# Interface edits in a minibinder against an Aerococcaceae iron chaperone

The target was an iron chaperone from Aerococcaceae, or possibly one domain of it. The site combined a helix–loop–helix stretch near its N-terminus with a loop from much later in the chain.

Target sequence: MQAYIQELQNPIQAQQLQQIYDLIQTEFPKLEYAVKWNQPMFLDHGTYIIGFSVSKHYVNVAPEIATMEHFAAEIQARQYATTKNYLKLGATDTVDLDLIRRMIAFNIEEKKDYQKFWR

Starting 77-residue minibinder: NKDRLKIKKLKELFKKLKAAPTIKEALKYYQEIAKIYRKARQKKNTYLEAVAYFYVQKAEKYLAKRYKREKKERKRQ

In silico complex, binder last:
């Protein structure tokens, strides 16, 4: 994950991802790092928990559609841009680490007995 | 008035951003500029929002150029 961040061309996006990676390293150290489809992601017992991608204007946070739906009201209240799959962080947005922490914790608990990669 | 003070602060923050010894410190000043922009947008202060956005854009352009240059220099060393 650190190598992925170091190759980013936008320092603001690199800082946003560094904040999220620091959170994961500190509070979820047992999550497994992987790169699939050229995207960094974190797994628990081989199942997908959360992944990331970068576009020109956004850092995309992908916690699966079910988790986007579960947190929809909070996401809307914070006025983040979204898709069905992504929470989108613009350059001037605050990175809401508490929301991201709760998404990760929710997915770990929800998928603790889950055997498939995707929900 | 509060807008004049905020505009003076934006100018000072951009100068500090350019003078920052590291990208990490420059990014701290960027976050302060972004905060003024977000608050002006939330309060619908369109004049301050436009001035703050101008400094947001200047800071982003400066940071991108500095970051690219510093990465090239590290690879050569």

Target residues Q6 to Q15 formed one side of the site, and the A91 to T94 loop formed the other. Binder helix 2 placed L27, Y30 and Q31 around target P11, I12 and Q15, and A34, Y37 and R38 beside T92. From binder helix 3, V56 met T92, E60 met I12, and Y67 and K71 reached the Q6 to P11 segment.

All structures and effects described here were computed from models of the interface, and none was measured. Each candidate was compared with the working design, meaning the best sequence up to that point.

## Candidate 1: K71R

K71R left predicted affinity essentially unchanged and was not kept. The binder lysine had hydrogen-bonded to the backbone of target Q6 and L8. Arginine retained the Q6 bond and exchanged L8 for Q9, suggesting that either long, positively charged donor suited this edge of the site.

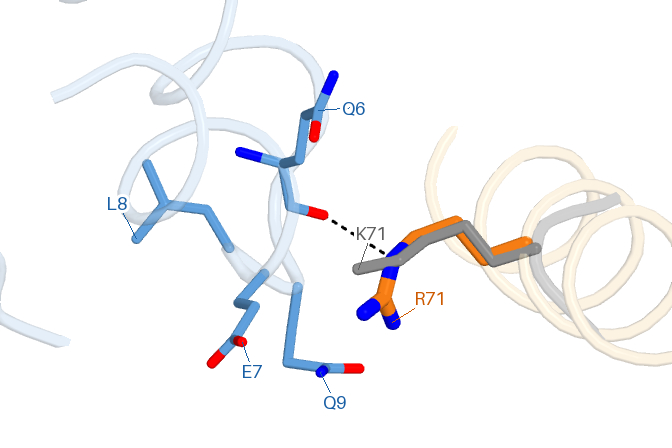
K71R is shown with the old side chain in gray, the new one in orange and target Q6, E7, L8 and Q9 in blue. These views use one predicted model apiece and draw its polar contacts as dashes; the text goes by what most predictions agree on, which may be fewer bonds.

## Candidate 2: Y67T/K71F

With Y67T/K71F, predicted affinity decreased sharply. Binder Y67 had lain against target Q9, N10 and P11, while K71 bonded to the nearby backbone. The edited binder could not be placed reliably, so its contacts were unknown. Losing a broad ring together with a hydrogen-bond donor was a plausible cause.

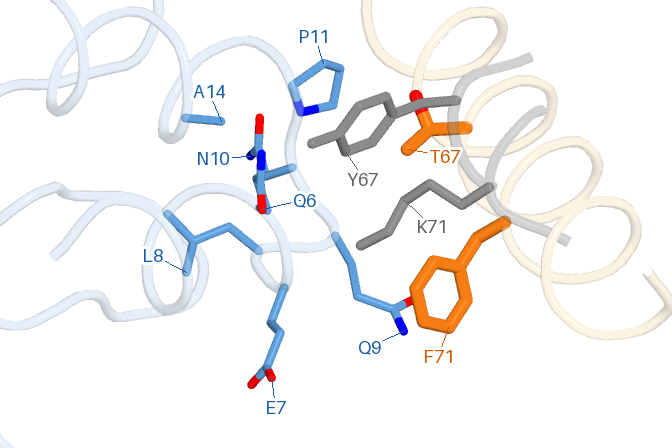
Y67T/K71F is shown beside target Q6 through P11 and A14.

## Candidate 3: A34V

A34V was expected to reduce affinity greatly. Valine still touched target T92, as alanine had, but binder Y30 lost its packing against A91, V56 left T92, and R38 lost its hydrogen bond to T94. The branched side chain probably needed more room than was available and disturbed the fit around the target loop.

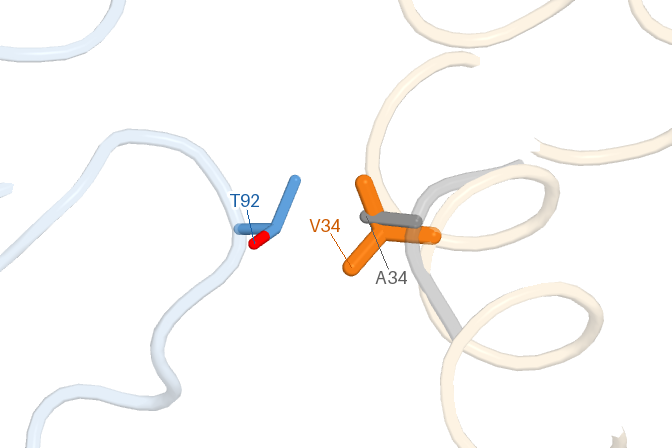
A34V is shown with target T92.

## Candidate 4: Y30F/Y37Q

Y30F/Y37Q made little difference to predicted affinity and was set aside. Without the hydroxyl, binder F30 could not bond to the backbone of target A91, although its ring stayed against I12 and A91. Binder Q37 replaced aromatic packing with a hydrogen bond to T92, and E60 gained a bond to target N10. These gains and losses may have balanced.

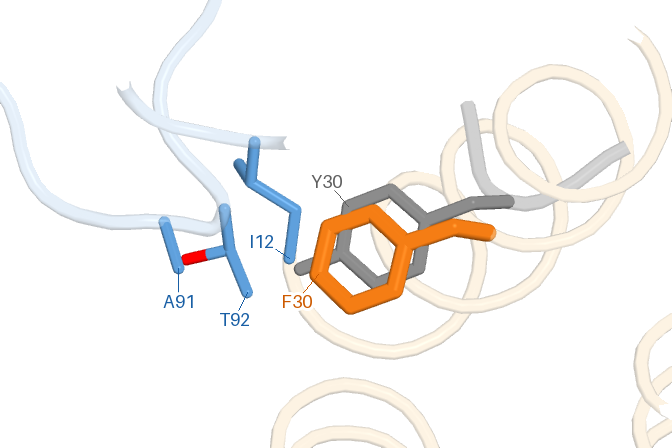
Y30F is shown with target I12, A91 and T92.

## Candidate 5: Y67M

A large decrease in predicted affinity followed Y67M. Whereas the binder tyrosine had spanned target Q9, N10 and P11, methionine reached only P11. A flexible hydrophobic chain apparently could not replace a flat ring across this loop.

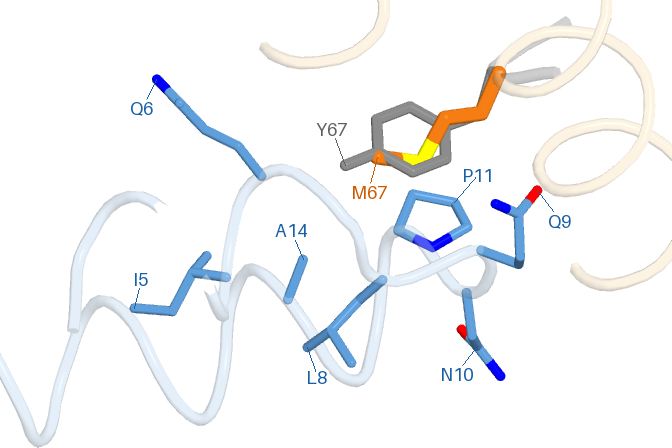
Y67M is shown among target residues including Q9, N10 and P11.

## Candidate 6: Y30F/L63G

Predicted affinity fell steeply with Y30F/L63G. Binder F30 again kept its packing and lost the bond to target A91. Binder L63 had only grazed P11 and I12, and glycine retained just a marginal contact with P11. These small changes explained the result poorly. Glycine may have destabilized helix 3, but that edit was not tested alone.

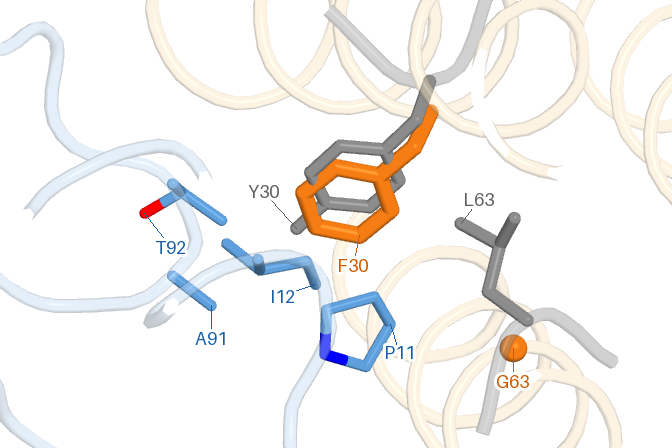
Y30F/L63G is shown with target P11, I12, A91 and T92.

## Candidate 7: A34N

A34N strongly decreased predicted affinity. The binder alanine had rested against target T92, and no dependable arrangement of the complex emerged with asparagine. Taken with A34V, this suggested a tight space that disfavored larger side chains, whether polar or hydrophobic.

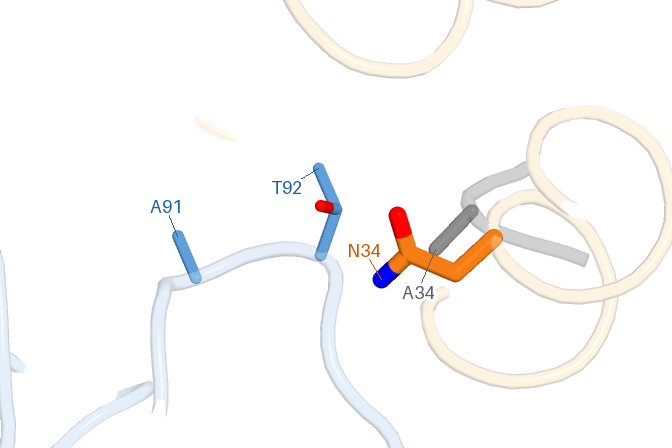
A34N is shown next to target A91 and T92.

## Candidate 8: E60L

E60L was expected to leave affinity about the same and was not adopted. Leucine preserved the glutamate's contact with target I12 and also reached A91, while binder Y30 ceased to pack there. The contact with A91 thus seemed to pass between binder residues without net benefit.

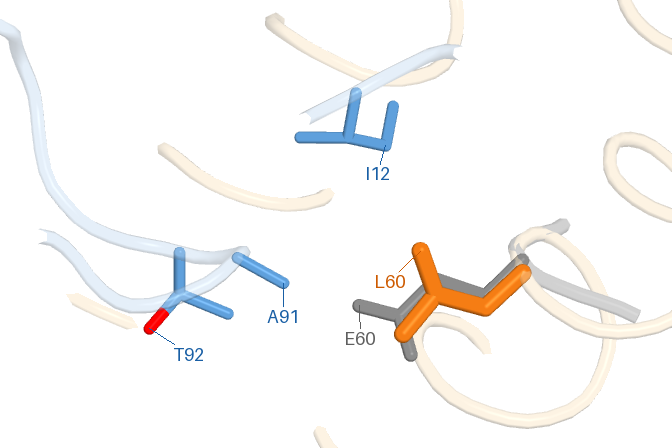
E60L is shown with target I12, A91 and T92.

## Candidate 9: Q31Y/Y67Q

Q31Y/Y67Q produced a large drop in predicted affinity. It replaced binder Q31, the hydrogen-bond partner of target Q15, and the ring that covered Q9 to P11. The resulting complex was too uncertain for contacts to be assigned. Loss of Y67 probably contributed, given Y67M, but the effect of Q31Y remained unresolved.

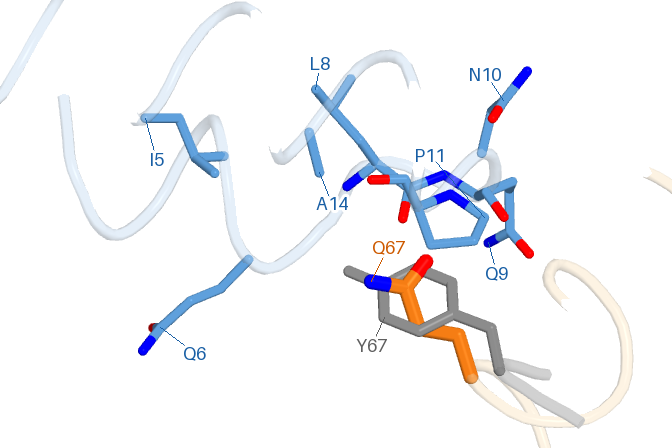
Y67Q is shown near target residues including L8, Q9, N10 and P11.

## Candidate 10: Y30F/I33M

Y30F/I33M increased predicted affinity, and both edits entered the working design. Binder F30 stayed against target I12 and A91 without the backbone hydrogen bond. Elsewhere, binder E60 gained a bond to N10, and R38 lost its bond to T94. Neither isoleucine nor methionine at binder position 33 contacted the target consistently. Because earlier pairs containing Y30F had brought no gain, M33 may have helped indirectly through packing within the binder, although neither edit was isolated.

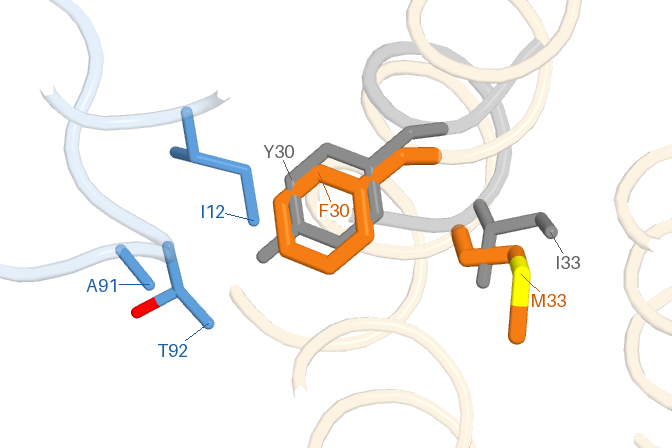
Y30F/I33M is shown with target I12, A91 and T92.

## Candidate 11: E73R

Predicted affinity held steady with E73R, which was not retained. Neither side chain at this helix 3 position made lasting contact with the target, which probably explained why a charge reversal mattered so little.

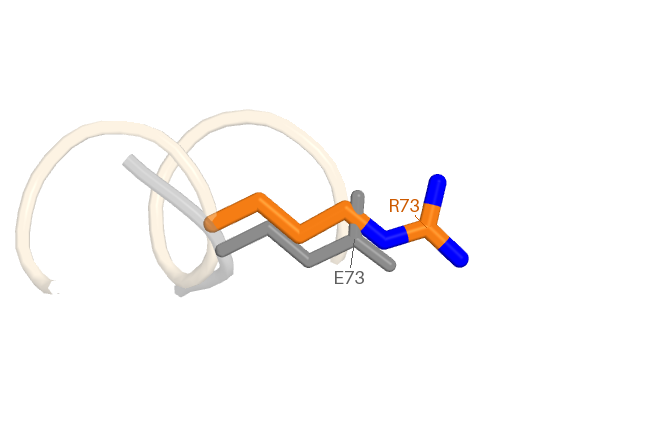
E73R is shown with no target residue close enough to be drawn.

## Candidate 12: K24N/K43A

K24N/K43A had no appreciable effect on predicted affinity, and the working design stood. These lysines of binder helix 2 had no persistent target partners, nor did their replacements. Their positive charges appeared to add little to the interface.

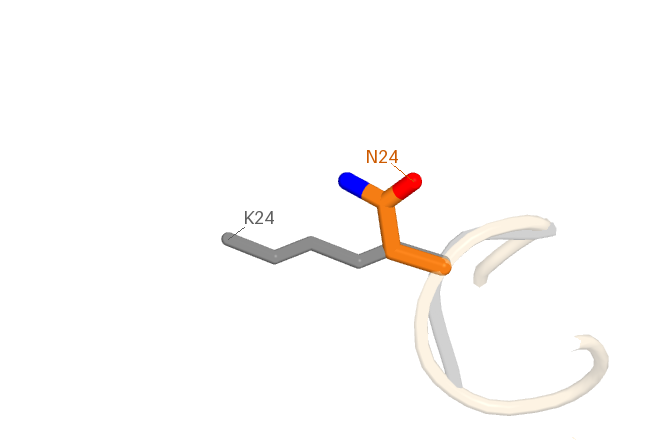
K24N is shown without target residues, none being near enough to draw.

## Candidate 13: Y67H

Y67H was expected to reduce affinity. Histidine kept contact with target Q9 and P11 and bonded to the L8 backbone, but it no longer covered N10. Binder K71 also lost its bonds to the backbone of Q6 and L8. The smaller ring's new bond apparently did not make up for these losses.

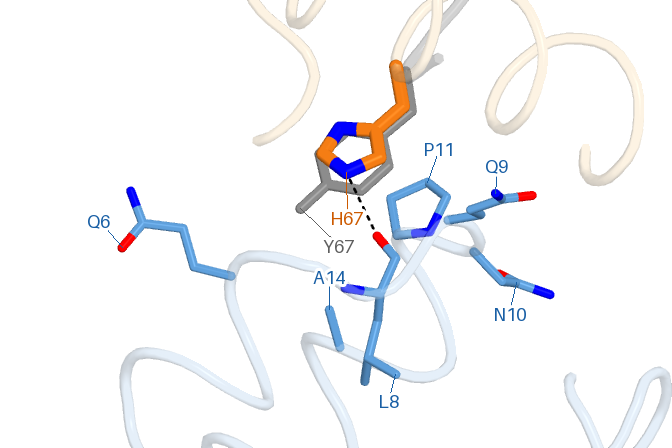
Y67H is shown with target Q6, L8 through P11, and A14.

## Candidate 14: A64I

A64I was expected to enhance affinity and was carried forward alongside Y30F/I33M. The binder alanine had only brushed target Q9 and P11, whereas isoleucine packed against N10. The larger aliphatic side chain probably filled spare room between helix 3 and the loop, where even a polar target residue could offer a packing surface.

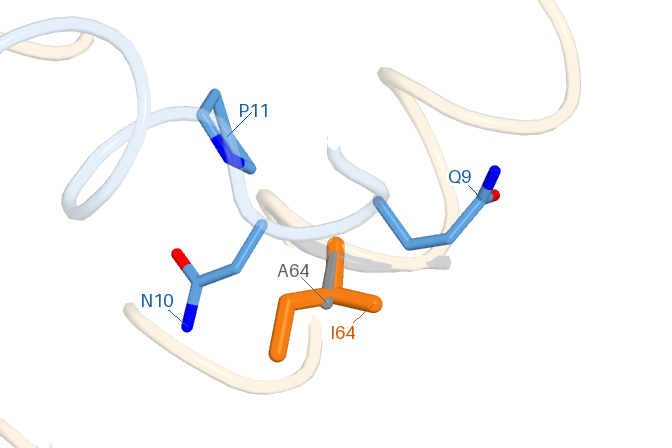
A64I is shown beside target Q9, N10 and P11.

## Candidate 15: F30Y/I64F

With F30Y/I64F, predicted affinity decreased greatly. Binder Y30 recovered its bond to the target A91 backbone, and R38 regained T94. However, F64 lay against Q9 instead of N10, and the binder lost the E60 bond to N10 as well as the contacts of V56 with T92 and K68 with Q9. The rigid ring at position 64 may have been too bulky, although its effect could not be separated from the reversion.

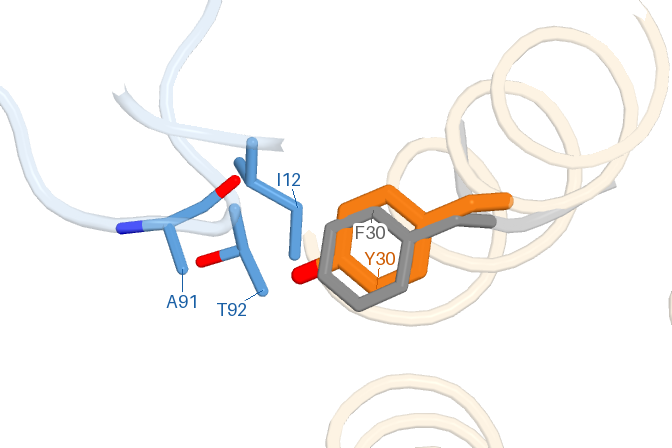
F30Y is shown with target I12, A91 and T92.

## Candidate 16: A34V/I64T

A34V/I64T lowered predicted affinity. Binder V34 remained on target T92, but F30 parted from A91 and V56 from T92, echoing A34V alone. The smaller, more polar T64 only skimmed Q9 to P11, giving up isoleucine's packing against N10. Both edits plausibly contributed.

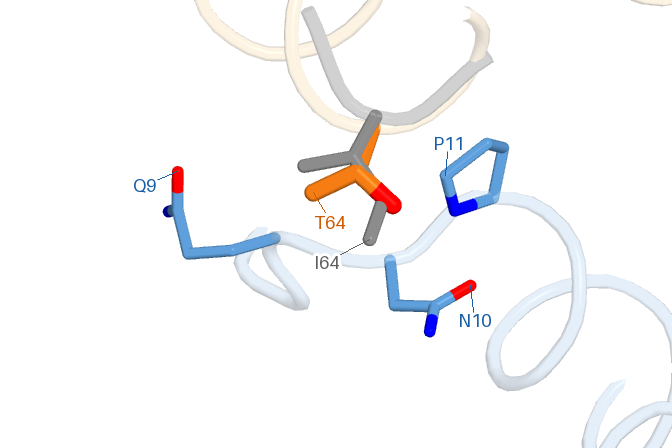
I64T is shown next to target Q9, N10 and P11.

## Candidate 17: L27Y

Predicted affinity decreased with L27Y. Tyrosine kept leucine's contacts with target I12 and Q15 and bonded to Q19, but it left P11. Binder R38 regained its bond to T94, while Q31 lost its bond to Q15 and K68 its contact with Q9. Leucine's compact fit seemed to be worth more than the added hydrogen bonds.

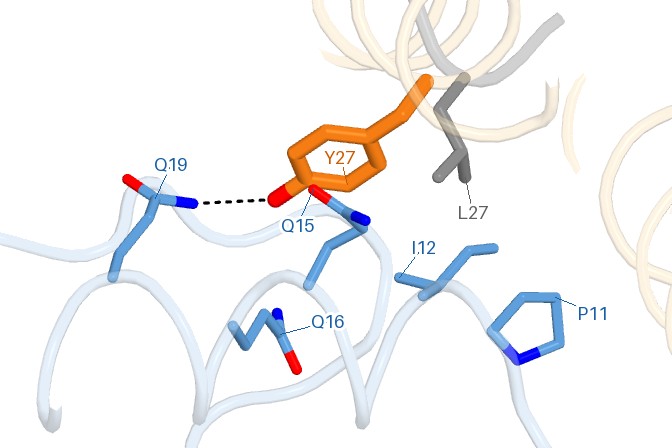
L27Y is shown with target P11, I12, Q15, Q16 and Q19.

## Candidate 18: L27G/F30Y

L27G/F30Y was expected to reduce affinity. Glycine lacked the side chain with which binder L27 had covered target P11, I12 and Q15, and the bond from binder Q31 to Q15 also disappeared. Y30 restored the bond to the A91 backbone. Lost hydrophobic packing was a likely cause, though the reversion may have shared in the effect.

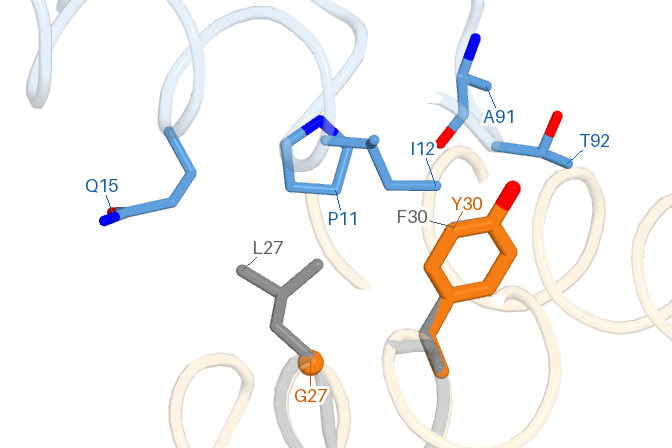
L27G/F30Y is shown with target P11, I12, Q15, A91 and T92.

## Final design: Y30F/I33M/A64I

The best design overall was candidate 14, which carried Y30F/I33M/A64I. Its predicted affinity was much higher than that of the starting binder, and its interface was modelled with confidence.

Final sequence: NKDRLKIKKLKELFKKLKAAPTIKEALKYFQEMAKIYRKARQKKNTYLEAVAYFYVQKAEKYLIKRYKREKKERKRQ

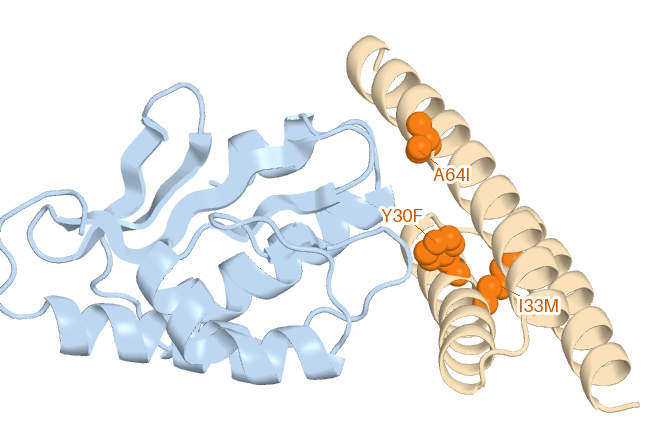
The whole final complex is shown with the target in pale blue, the binder in pale orange and the Y30F/I33M/A64I side chains as orange spheres.

## What the predictions favored for this target

Along the target's Q6 to P11 segment, the predictions favored a broad aromatic ring at binder position 67, where every candidate lacking tyrosine fared worse. They also favored a medium-sized aliphatic residue, isoleucine, at 64 against N10, and accepted lysine or arginine at 71 as a donor to the backbone. Binder K68 added contact with Q9.

Around target P11, I12 and Q15, the preferred binder had leucine at 27, an aromatic ring at 30 and a hydrogen-bonding glutamine at 31, with L63 also against I12. Phenylalanine at 30 was favored in combination with M33, and either glutamate or leucine served at 60. At target T92, the predictions favored a small alanine at binder position 34, flanked by Y37, R38 and V56.

The changes to avoid were larger residues at 34, smaller or nonaromatic ones at 67, and tyrosine at 27. Paired edits also cautioned against glycine at 27 or 63 and phenylalanine or threonine at 64. Charge changes away from the interface offered no predicted gain, and new hydrogen bonds generally did not compensate for disrupted packing.